# Residue Substitutions in a Minibinder Directed at an M67 Family Metallopeptidase from Nitrospirota

Target, M67 family metallopeptidase (possibly one domain of the protein): MSKCDPSHFSAKLIIPGHFLTEIILHCQEQSPYEACGILAGKNNVVEKVFKMTNVEKSSVSYLMDSREQFIAMKEMSGLGLAMVAIYHSHPVSSAYPSPKDISLAFYPDTFHVIVSLASGAAVIKAFEIKDGVREIEIIETH

Starting minibinder, 64 residues: QEKERLEVIEKMIKKLAKENGVPPEYVEFMLRMFRDLADDPDISLEDLLFLIEQLIDQFSKPNQ

Modelled complex:
Amino acid sequence: MSKCDPSHFSAKLIIPGHFLTEIILHCQEQSPYEACGILAGKNNVVEKVFKMTNVEKSSVSYLMDSREQFIAMKEMSGLGLAMVAIYHSHPVSSAYPSPKDISLAFYPDTFHVIVSLASGAAVIKAFEIKDGVREIEIIETH
Amino acid sequence: QEKERLEVIEKMIKKLAKENGVPPEYVEFMLRMFRDLADDPDISLEDLLFLIEQLIDQFSKPNQ
């Protein structure tokens, strides 16, 4: 553990275990549609999950409801939290961003969490999408 | 009232996006979102303008 790829060491997303459970459950409940939401927090530490409605009702794309985004952003501001990550699910594909996910990754300094349900057990990965795709480490805490 | 709010909102989005170098696809995303929000009577213009500024700041963070 003393030697790590610098690209994997450069950024980490810290998620308390109960939030990971909440995210996975939300993604499972919405299958076969893509689920989506916002992970709010400080210093790459998730402190709150905002589950969002996918207004496209699609298995291959998502768009967060505008009113829910507004409410979440206003609440984040009032709590002193930032948008640390956006998550969405892939009900039938792997946990890797699609070309569409990459083209729509316009929140700078926000990680992208993808939950795949393709293999029965949920597979969760996080990415930095800036001049390419770089997987980052998720640190589950308790 | 709602028509006037939408005109103010769209003008502000376009002005701030131009001033901050926000790419056109992000501007279109904002215009779509705020068009939906402008129709909601429970959301004040002040709140909408505040959110515009927050998103412009997020979308304009320098890569340099």
């Amino acid at each position: 553990m003393s030697k790590c790829d610098p690209s994997h060491f450069s950024a980490k997303l810290i998620i308390p275990g109960h939030f990971l459970t909440e995210i996975i459950l939300h993604c499972q409940e919405q299958s076969p549609y893509e689920a989506c939401g916002i992970l709010a927090g400080k210093n790459n530490v998730v402190e709150k999950v905002f589950k969002m409605t996918n207004v496209e009702k699609s298995s291959v794309s998502y768009l967060m409801d505008s009113r829910e985004q507004f409410i979440a952003m206003k609440e984040m501001s009032g709590l002193g939290l930032a948008m640390v990550a956006i998550y969405h699910s892939h009900p039938v594909s792997s946990a890797y961003p699609s070309p569409k996910d990459i083209s729509l990754a316009f929140y700078p300094d926000t990680f992208h969490v993808i939950v795949s349900l393709a293999s029965g057990a949920a597979v969760i990965k996080a990415f930095e999408i800036k001049d390419g795709v770089r997987e980052i480490e998720i640190i589950e805490t308790h | 009232q709602e028509k006037e709010r939408l005109e103010v909102i769209e003008k502000m989005i376009k002005k701030l996006a131009k001033e901050n170098g926000v790419p056109p696809e992000y501007v279109e995303f904002m215009l779509r979102m705020f068009r939906d929000l402008a129709d909601d009577p429970d959301i004040s213009l002040e709140d909408l303008l505040f959110l515009i500024e927050q998103l412009i700041d997020q979308f304009s963070k320098p890569n340099q």

The structures and the binding outcomes below were all computed from models of binder and target together; none was measured, and whether any design binds in reality is unknown.

1. The first mutant carried Tyr26→Ser + Asp42→Thr, the former in helix 2 of the binder and the latter in the loop that follows it. Predicted affinity was essentially unchanged, and the parent sequence was retained. Tyr26 had packed against Phe106 of the target, whereas Ser26 hardly reached it. Residue 42 made no steady contact with the target in either form. The small, polar serine gave up an aromatic contact at no visible cost, which suggests that this contact contributed little.

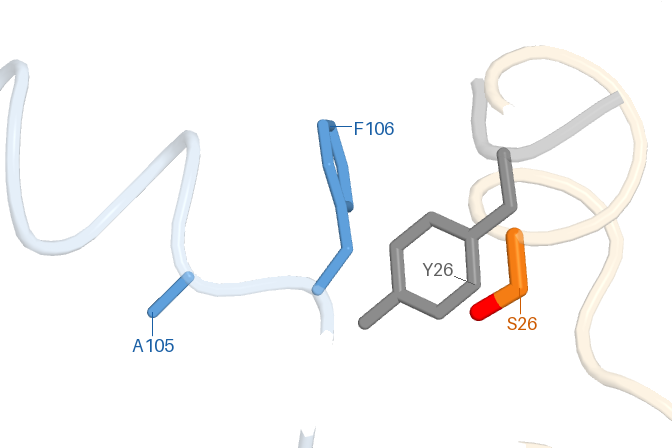
Close-up of Tyr26→Ser, with the old side chain in gray, the new one in orange, and target residues Ala105 and Phe106 in blue. Here and below, any dashes link polar atoms that lie close in one sampled model; only those that persist from model to model count as bonds in the text.

2. The second mutant combined Leu51→Lys + Leu55→Asn, both in helix 3 of the binder. It was less likely to bind, by the model, and the parent sequence was kept. Leu51 had rested on Phe70 and Met73 of the target, and Leu55 on Met73 and Tyr107. The mutant's own placement was too uncertain for its new contacts to be described. A plausible reason for the decline is that a charged and a polar side chain replaced two hydrophobic ones facing largely hydrophobic target residues. The two effects were not separated.

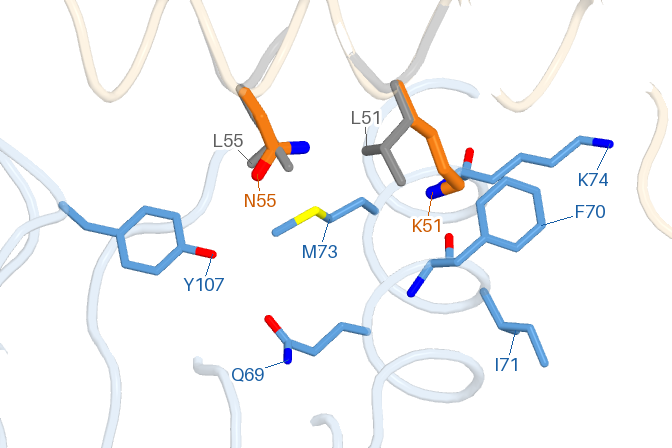
Close-up of Leu51→Lys and Leu55→Asn, with the mutant laid onto the pose of the earlier design, beside target residues Gln69, Phe70, Ile71, Met73, Lys74 and Tyr107.

3. Arg32→Phe + Ile43→Met placed one substitution in helix 2 and one in the loop before helix 3. The pair was computed to be unfavorable, and the parent sequence stood. Arg32 had made only marginal contact with Leu63 of the target, while Ile43 had packed against Phe70. No dependable placement was obtained for the mutant. Methionine is hydrophobic, as isoleucine is, so the known contacts do not explain the result, nor do they show which substitution was responsible.

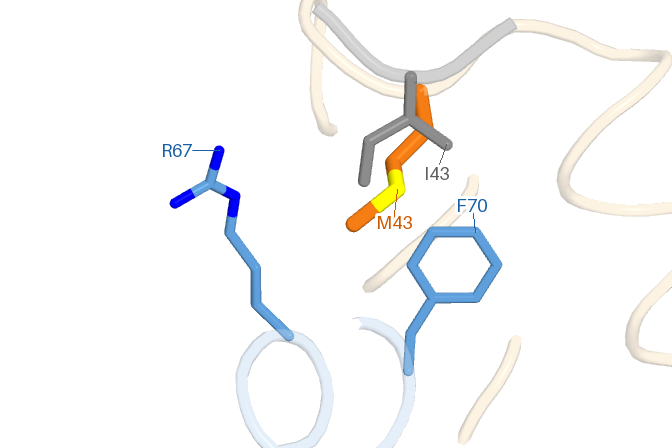
Close-up of Ile43→Met, with target residues Arg67 and Phe70.

4. Tyr26→His was a single substitution in helix 2. It was predicted to be harmless but without benefit, and the parent sequence was not replaced. Tyr26 had packed against Phe106 of the target. His26 kept that packing, and its side chain also formed a hydrogen bond to the backbone of Phe106. Histidine is both aromatic and polar, which fits the two contacts, yet the added hydrogen bond brought no predicted gain.

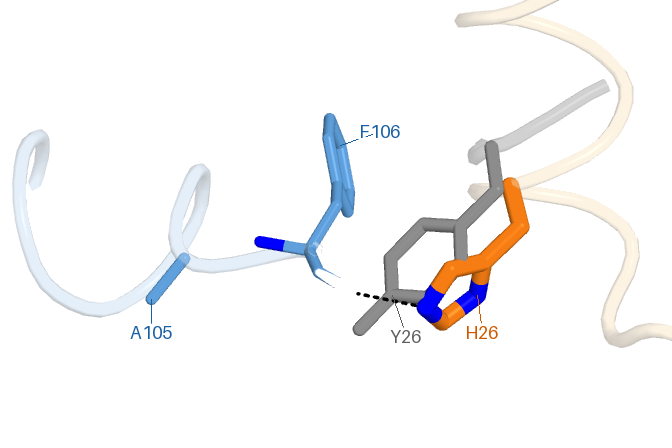
Close-up of Tyr26→His, with target residues Ala105 and Phe106.

5. Ile43→Ser + Asp47→Asn altered the loop before helix 3 and a residue within that helix. Predicted affinity fell, and the parent sequence was retained. Ile43 had packed against Phe70 of the target. Asp47 had touched the same phenylalanine and formed a salt bridge with Lys74 of the target. The mutant's contacts could not be assigned with confidence. The loss is consistent with a smaller, polar residue at 43 and with an uncharged one at 47 that cannot form a salt bridge, but the pair does not apportion the harm.

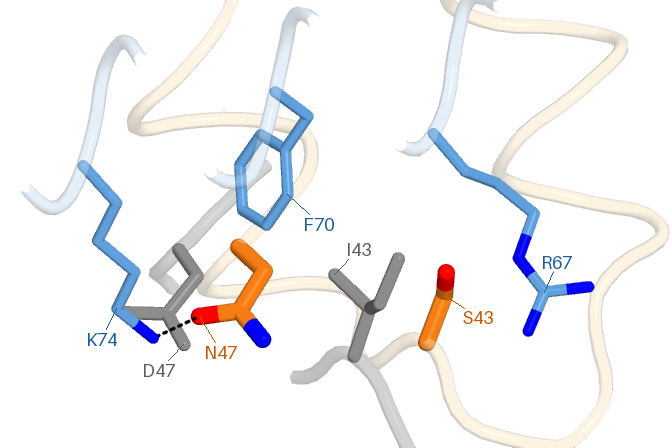
Close-up of Asp47→Asn and Ile43→Ser, with target residues Arg67, Phe70 and Lys74.

6. Phe50→Trp + Leu51→Phe changed two neighboring residues of helix 3. Predicted affinity rose sharply, and both substitutions were carried into the new parent sequence. Phe50 had only grazed Ser77 of the target, whereas Trp50 packed against Phe70, Met73, Lys74 and Ser77. At position 51, phenylalanine kept the contacts leucine had made with Phe70 and Met73. The larger aromatic surface at position 50 probably contributed, since the new contacts arose there, but the substitutions were made together and their shares remain unknown.

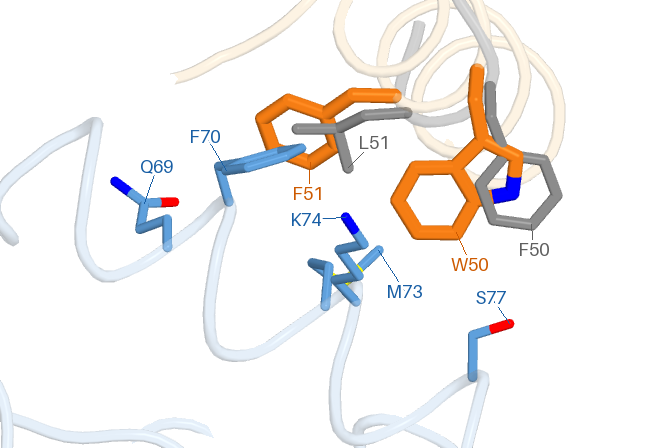
Close-up of Phe50→Trp and Leu51→Phe, with target residues Gln69, Phe70, Met73, Lys74 and Ser77.

7. Leu55→Tyr + Gln64→Lys paired a helix 3 residue with the last residue of the chain. The mutant was less likely to bind, by the model, and the parent sequence remained in place. Leu55 had packed against Tyr107 of the target; Tyr55 made only faint contact with Phe106 and Tyr107. Residue 64 had no steady contact before or after. Elsewhere in the binder, Asp36 lost its hydrogen bond to target Ser66, Trp50 its packing on Phe70, and Phe59 its packing on Tyr107. The bulkier tyrosine may have been poorly accommodated, with the disturbance reaching other contacts.

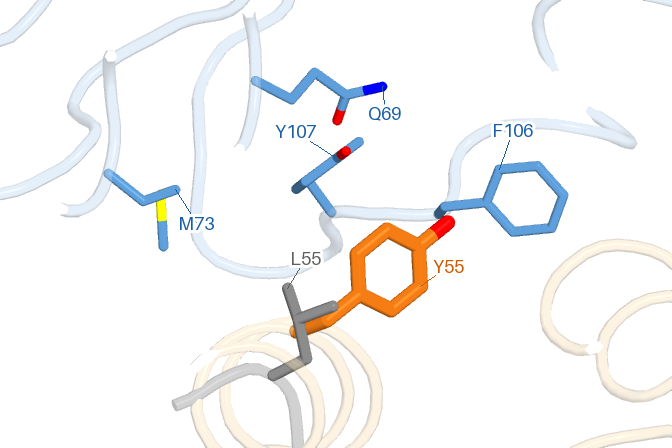
Close-up of Leu55→Tyr, with target residues Gln69, Met73, Phe106 and Tyr107.

8. Leu37→Tyr + Asp40→Tyr introduced two aromatic residues, at the end of helix 2 and in the loop after it. The combination was predicted to be severely harmful, and the parent sequence was kept. Leu37 had packed against Ser66, Arg67 and Phe70 of the target. Tyr37 retained Ser66 and Phe70, with a side-chain hydrogen bond to the backbone of Ser66, but lost Arg67. Asp40 had formed a salt bridge with Arg67, which Tyr40 replaced with packing alone. One possible reason is that the larger, more polar tyrosine suited position 37 less well than leucine, although the paired design leaves this open.

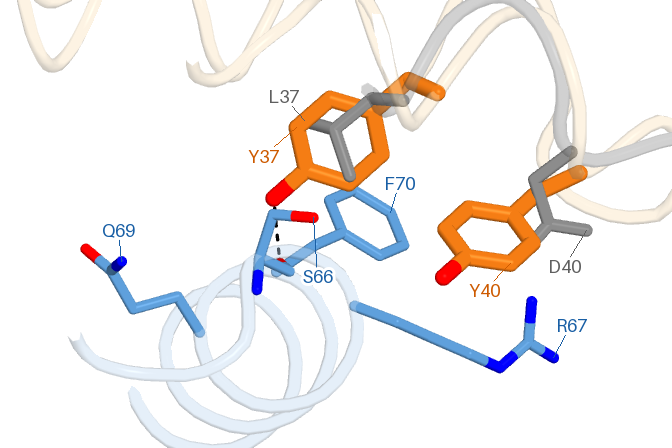
Close-up of Leu37→Tyr and Asp40→Tyr, with target residues Ser66, Arg67, Gln69 and Phe70.

9. Phe29→Tyr + Gln58→Glu joined a substitution in helix 2 to one in helix 3. The pair was computed to be favorable, and both substitutions passed into the parent sequence. Phe29 had packed against Phe106 of the target; Tyr29 kept this contact, added Leu63, and formed a hydrogen bond to Gln69. Gln58 had barely met Tyr107 and Pro108, while Glu58 packed against Tyr107. Tyrosine's combination of an aromatic ring and a polar group is consistent with its wider contacts, but the gain cannot be assigned to either position.

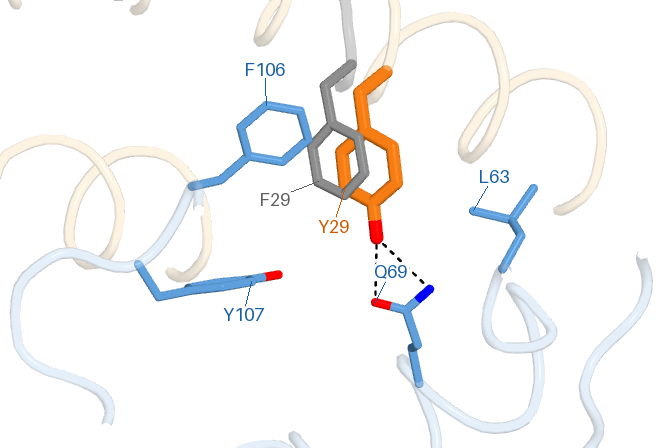
Close-up of Phe29→Tyr, with target residues Leu63, Gln69, Phe106 and Tyr107.

10. Pro62→Phe was made alone, in the loop near the end of the binder. Predicted affinity stayed about level, and the parent sequence was unchanged. Pro62 had been only in slight contact with Asp109 of the target, whereas Phe62 packed against Pro108. The larger hydrophobic side chain found a partner, but the additional packing did not translate into a predicted improvement.

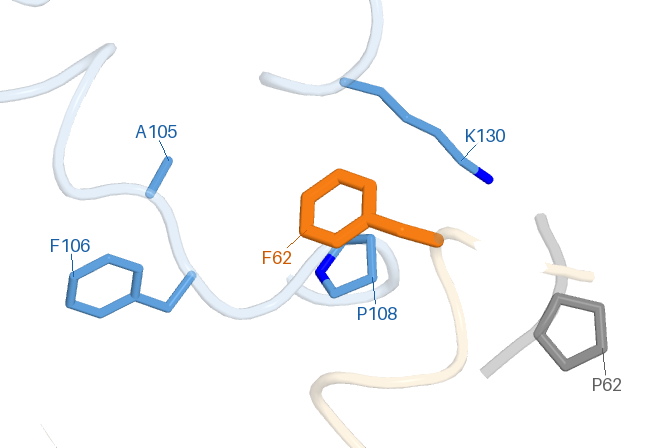
Close-up of Pro62→Phe, with the old binder laid onto the new pose, beside target residues Ala105, Phe106, Pro108 and Lys130.

11. Met33→Ala shortened a side chain in helix 2. It was predicted to be strongly harmful, and the parent sequence was retained. Met33 had packed against Ser66 of the target, a residue that Ala33 scarcely reached. Other binder residues were affected too: Asp36 lost its hydrogen bond to Ser66, Leu37 its packing on Phe70, and Leu55 its packing on Tyr107. Because this was a single substitution, the fall can be attributed to it, and the loss of side-chain bulk is the likely reason.

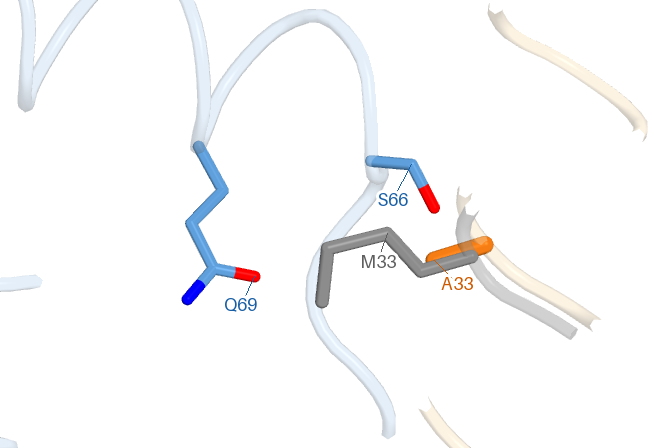
Close-up of Met33→Ala, with target residues Ser66 and Gln69.

12. Phe51→Glu + Pro62→Ala combined a helix 3 residue with one in the terminal loop. Predicted affinity dropped steeply, and the parent sequence stood. Phe51 had packed against Gln69, Phe70 and Met73 of the target; Glu51 kept only the last two. Ala62 packed against Pro108, where Pro62 had lightly touched Asp109. Glu25 and Tyr26 gained contacts with Phe106 and Tyr107, respectively, but Asp47 and Trp50 lost packing on Phe70, and Trp50 also lost Met73. A negative charge set against hydrophobic target residues probably accounts for some of the harm.

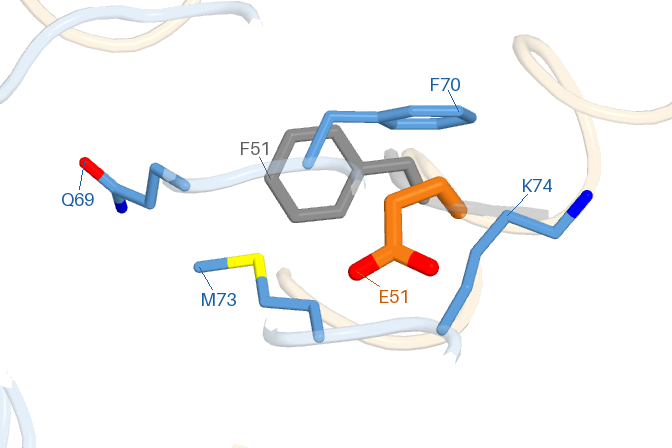
Close-up of Phe51→Glu, with target residues Gln69, Phe70, Met73 and Lys74.

13. Tyr29→Leu + Lys61→Ile replaced two polar residues with aliphatic ones, in helix 2 and the terminal loop. By the model, the mutant was about as likely to bind as before, and the parent sequence was kept. Leu29 still packed against Phe106 of the target but lost Leu63 and the hydrogen bond to Gln69. Residue 61 remained a marginal contact. Glu25 gained Phe106 and Tyr26 gained Tyr107, while Asp36 lost its hydrogen bond to Ser66, and Leu55 and Phe59 lost Tyr107. These gains and losses may have offset one another.

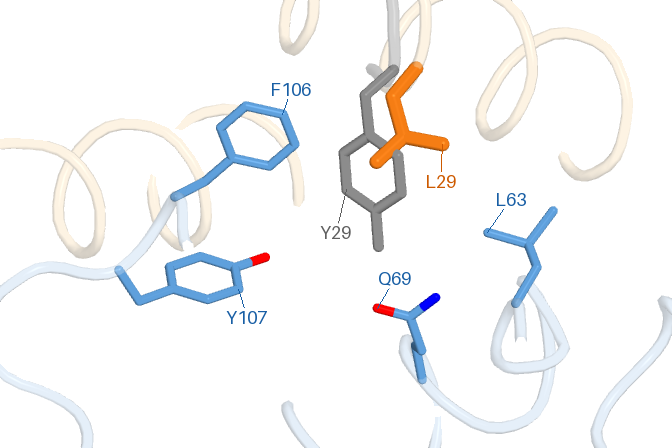
Close-up of Tyr29→Leu, with target residues Leu63, Gln69, Phe106 and Tyr107.

14. Asp36→Glu + Leu37→Tyr altered adjacent residues near the end of helix 2. The mutant was far less likely to bind, by the model, and the parent sequence was retained. Asp36 had formed a hydrogen bond to Ser66 of the target, and Leu37 had packed against Ser66, Arg67 and Phe70. The new contacts could not be placed reliably. Glutamate keeps the charge of aspartate but is longer, and tyrosine is bulkier than leucine, so a problem of size is plausible, though neither residue can be singled out.

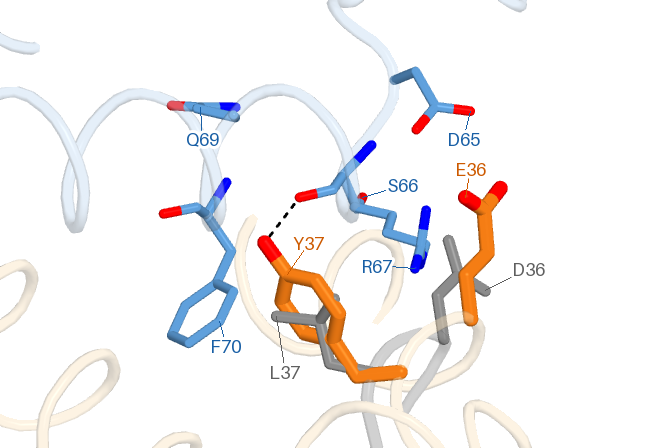
Close-up of Leu37→Tyr and Asp36→Glu, with target residues Asp65, Ser66, Arg67, Gln69 and Phe70.

15. Leu37→Lys + Asp40→Gly changed the end of helix 2 and the following loop. Together they were computed to be highly unfavorable, and the parent sequence remained. Leu37 had packed against Ser66, Arg67 and Phe70 of the target, and Asp40 had both packed against Arg67 and formed a salt bridge with it. The mutant's position at the interface was not settled by the model. Lysine places a positive charge where leucine had met the positively charged Arg67, a likely source of some of the loss.

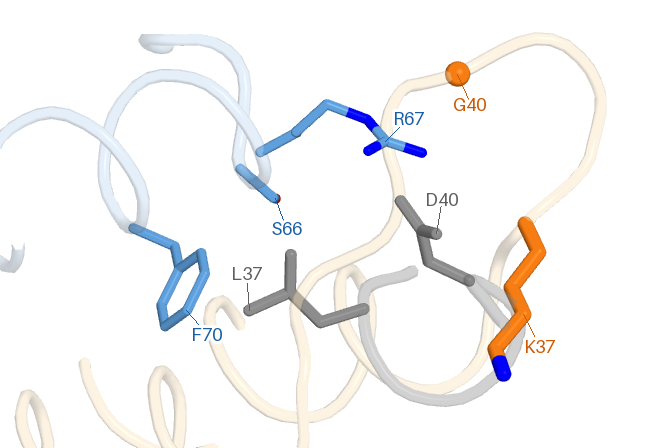
Close-up of Leu37→Lys and Asp40→Gly, with the mutant laid onto the pose of the earlier design, beside target residues Ser66, Arg67 and Phe70.

16. Asp40→Pro was a single substitution in the loop after helix 2. It was predicted to be helpful, and proline was taken into the parent sequence. The salt bridge between Asp40 and target Arg67 was lost, but Pro40 still packed against Arg67 and formed a hydrogen bond to it through its own backbone. Leu37 gained a backbone hydrogen bond to Arg67, and Tyr26 gained contacts with Tyr107. Against this, Leu37 lost Phe70, Leu55 lost Tyr107, and Phe59 lost Phe106. The new hydrogen bonds to Arg67 may have compensated for the missing charge.

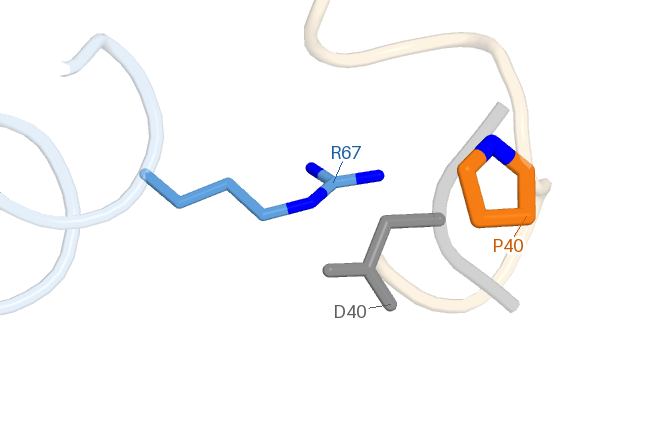
Close-up of Asp40→Pro, with target residue Arg67.

The best design overall was this last mutant, which combined Phe29→Tyr, Asp40→Pro, Phe50→Trp, Leu51→Phe and Gln58→Glu. Its predicted affinity was far above that of the starting minibinder.

Final minibinder: QEKERLEVIEKMIKKLAKENGVPPEYVEYMLRMFRDLADPPDISLEDLLWFIEQLIDEFSKPNQ

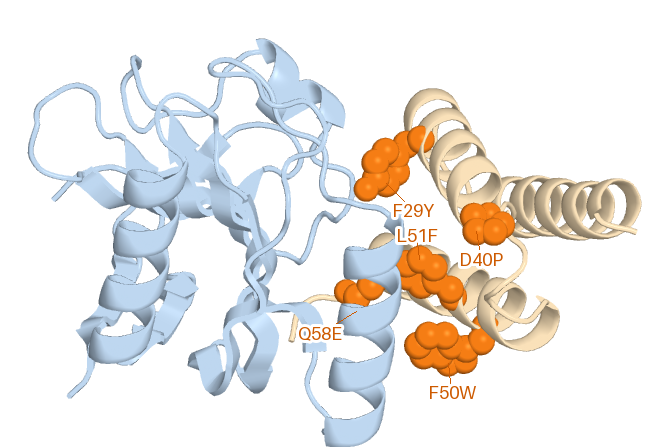
The whole final complex, with the target in pale blue, the binder in pale orange, and the side chains that differ from the start as orange spheres.

Taken together, the predictions favor a binder that covers the target's Phe70 and Met73 with large hydrophobic side chains from helix 3. Tryptophan at binder position 50 and phenylalanine at 51 entered together with a large gain, while lysine or glutamate at 51 accompanied losses. At position 55, leucine was preferred to asparagine or tyrosine, although each was tested with a partner.

On helix 2, methionine at position 33 has the clearest support, since alanine alone was strongly harmful. Leucine at 37 appears equally important: tyrosine and lysine there always accompanied large losses, though never as single substitutions. Aspartate at 36, facing target Ser66, is best left in place, with the same reservation. Position 29 needs a hydrophobic contact with target Phe106; tyrosine entered with a gain, but leucine, tested alongside a second change, was about as good. Position 26 tolerated histidine and, in a pair, serine.

Around target Arg67, an acidic residue at binder position 40 was not essential, as proline alone was predicted to be better. Isoleucine at 43 and aspartate at 47, which meet Phe70 and Lys74 of the target, are sensibly conserved, though their separate contributions are unresolved. Position 62 offered little: phenylalanine there added packing without predicted benefit.

What the predictions advise against is placing charge against the Phe70 and Met73 surface, trimming Met33, or replacing Leu37. They also caution that an added contact is not in itself a predicted gain.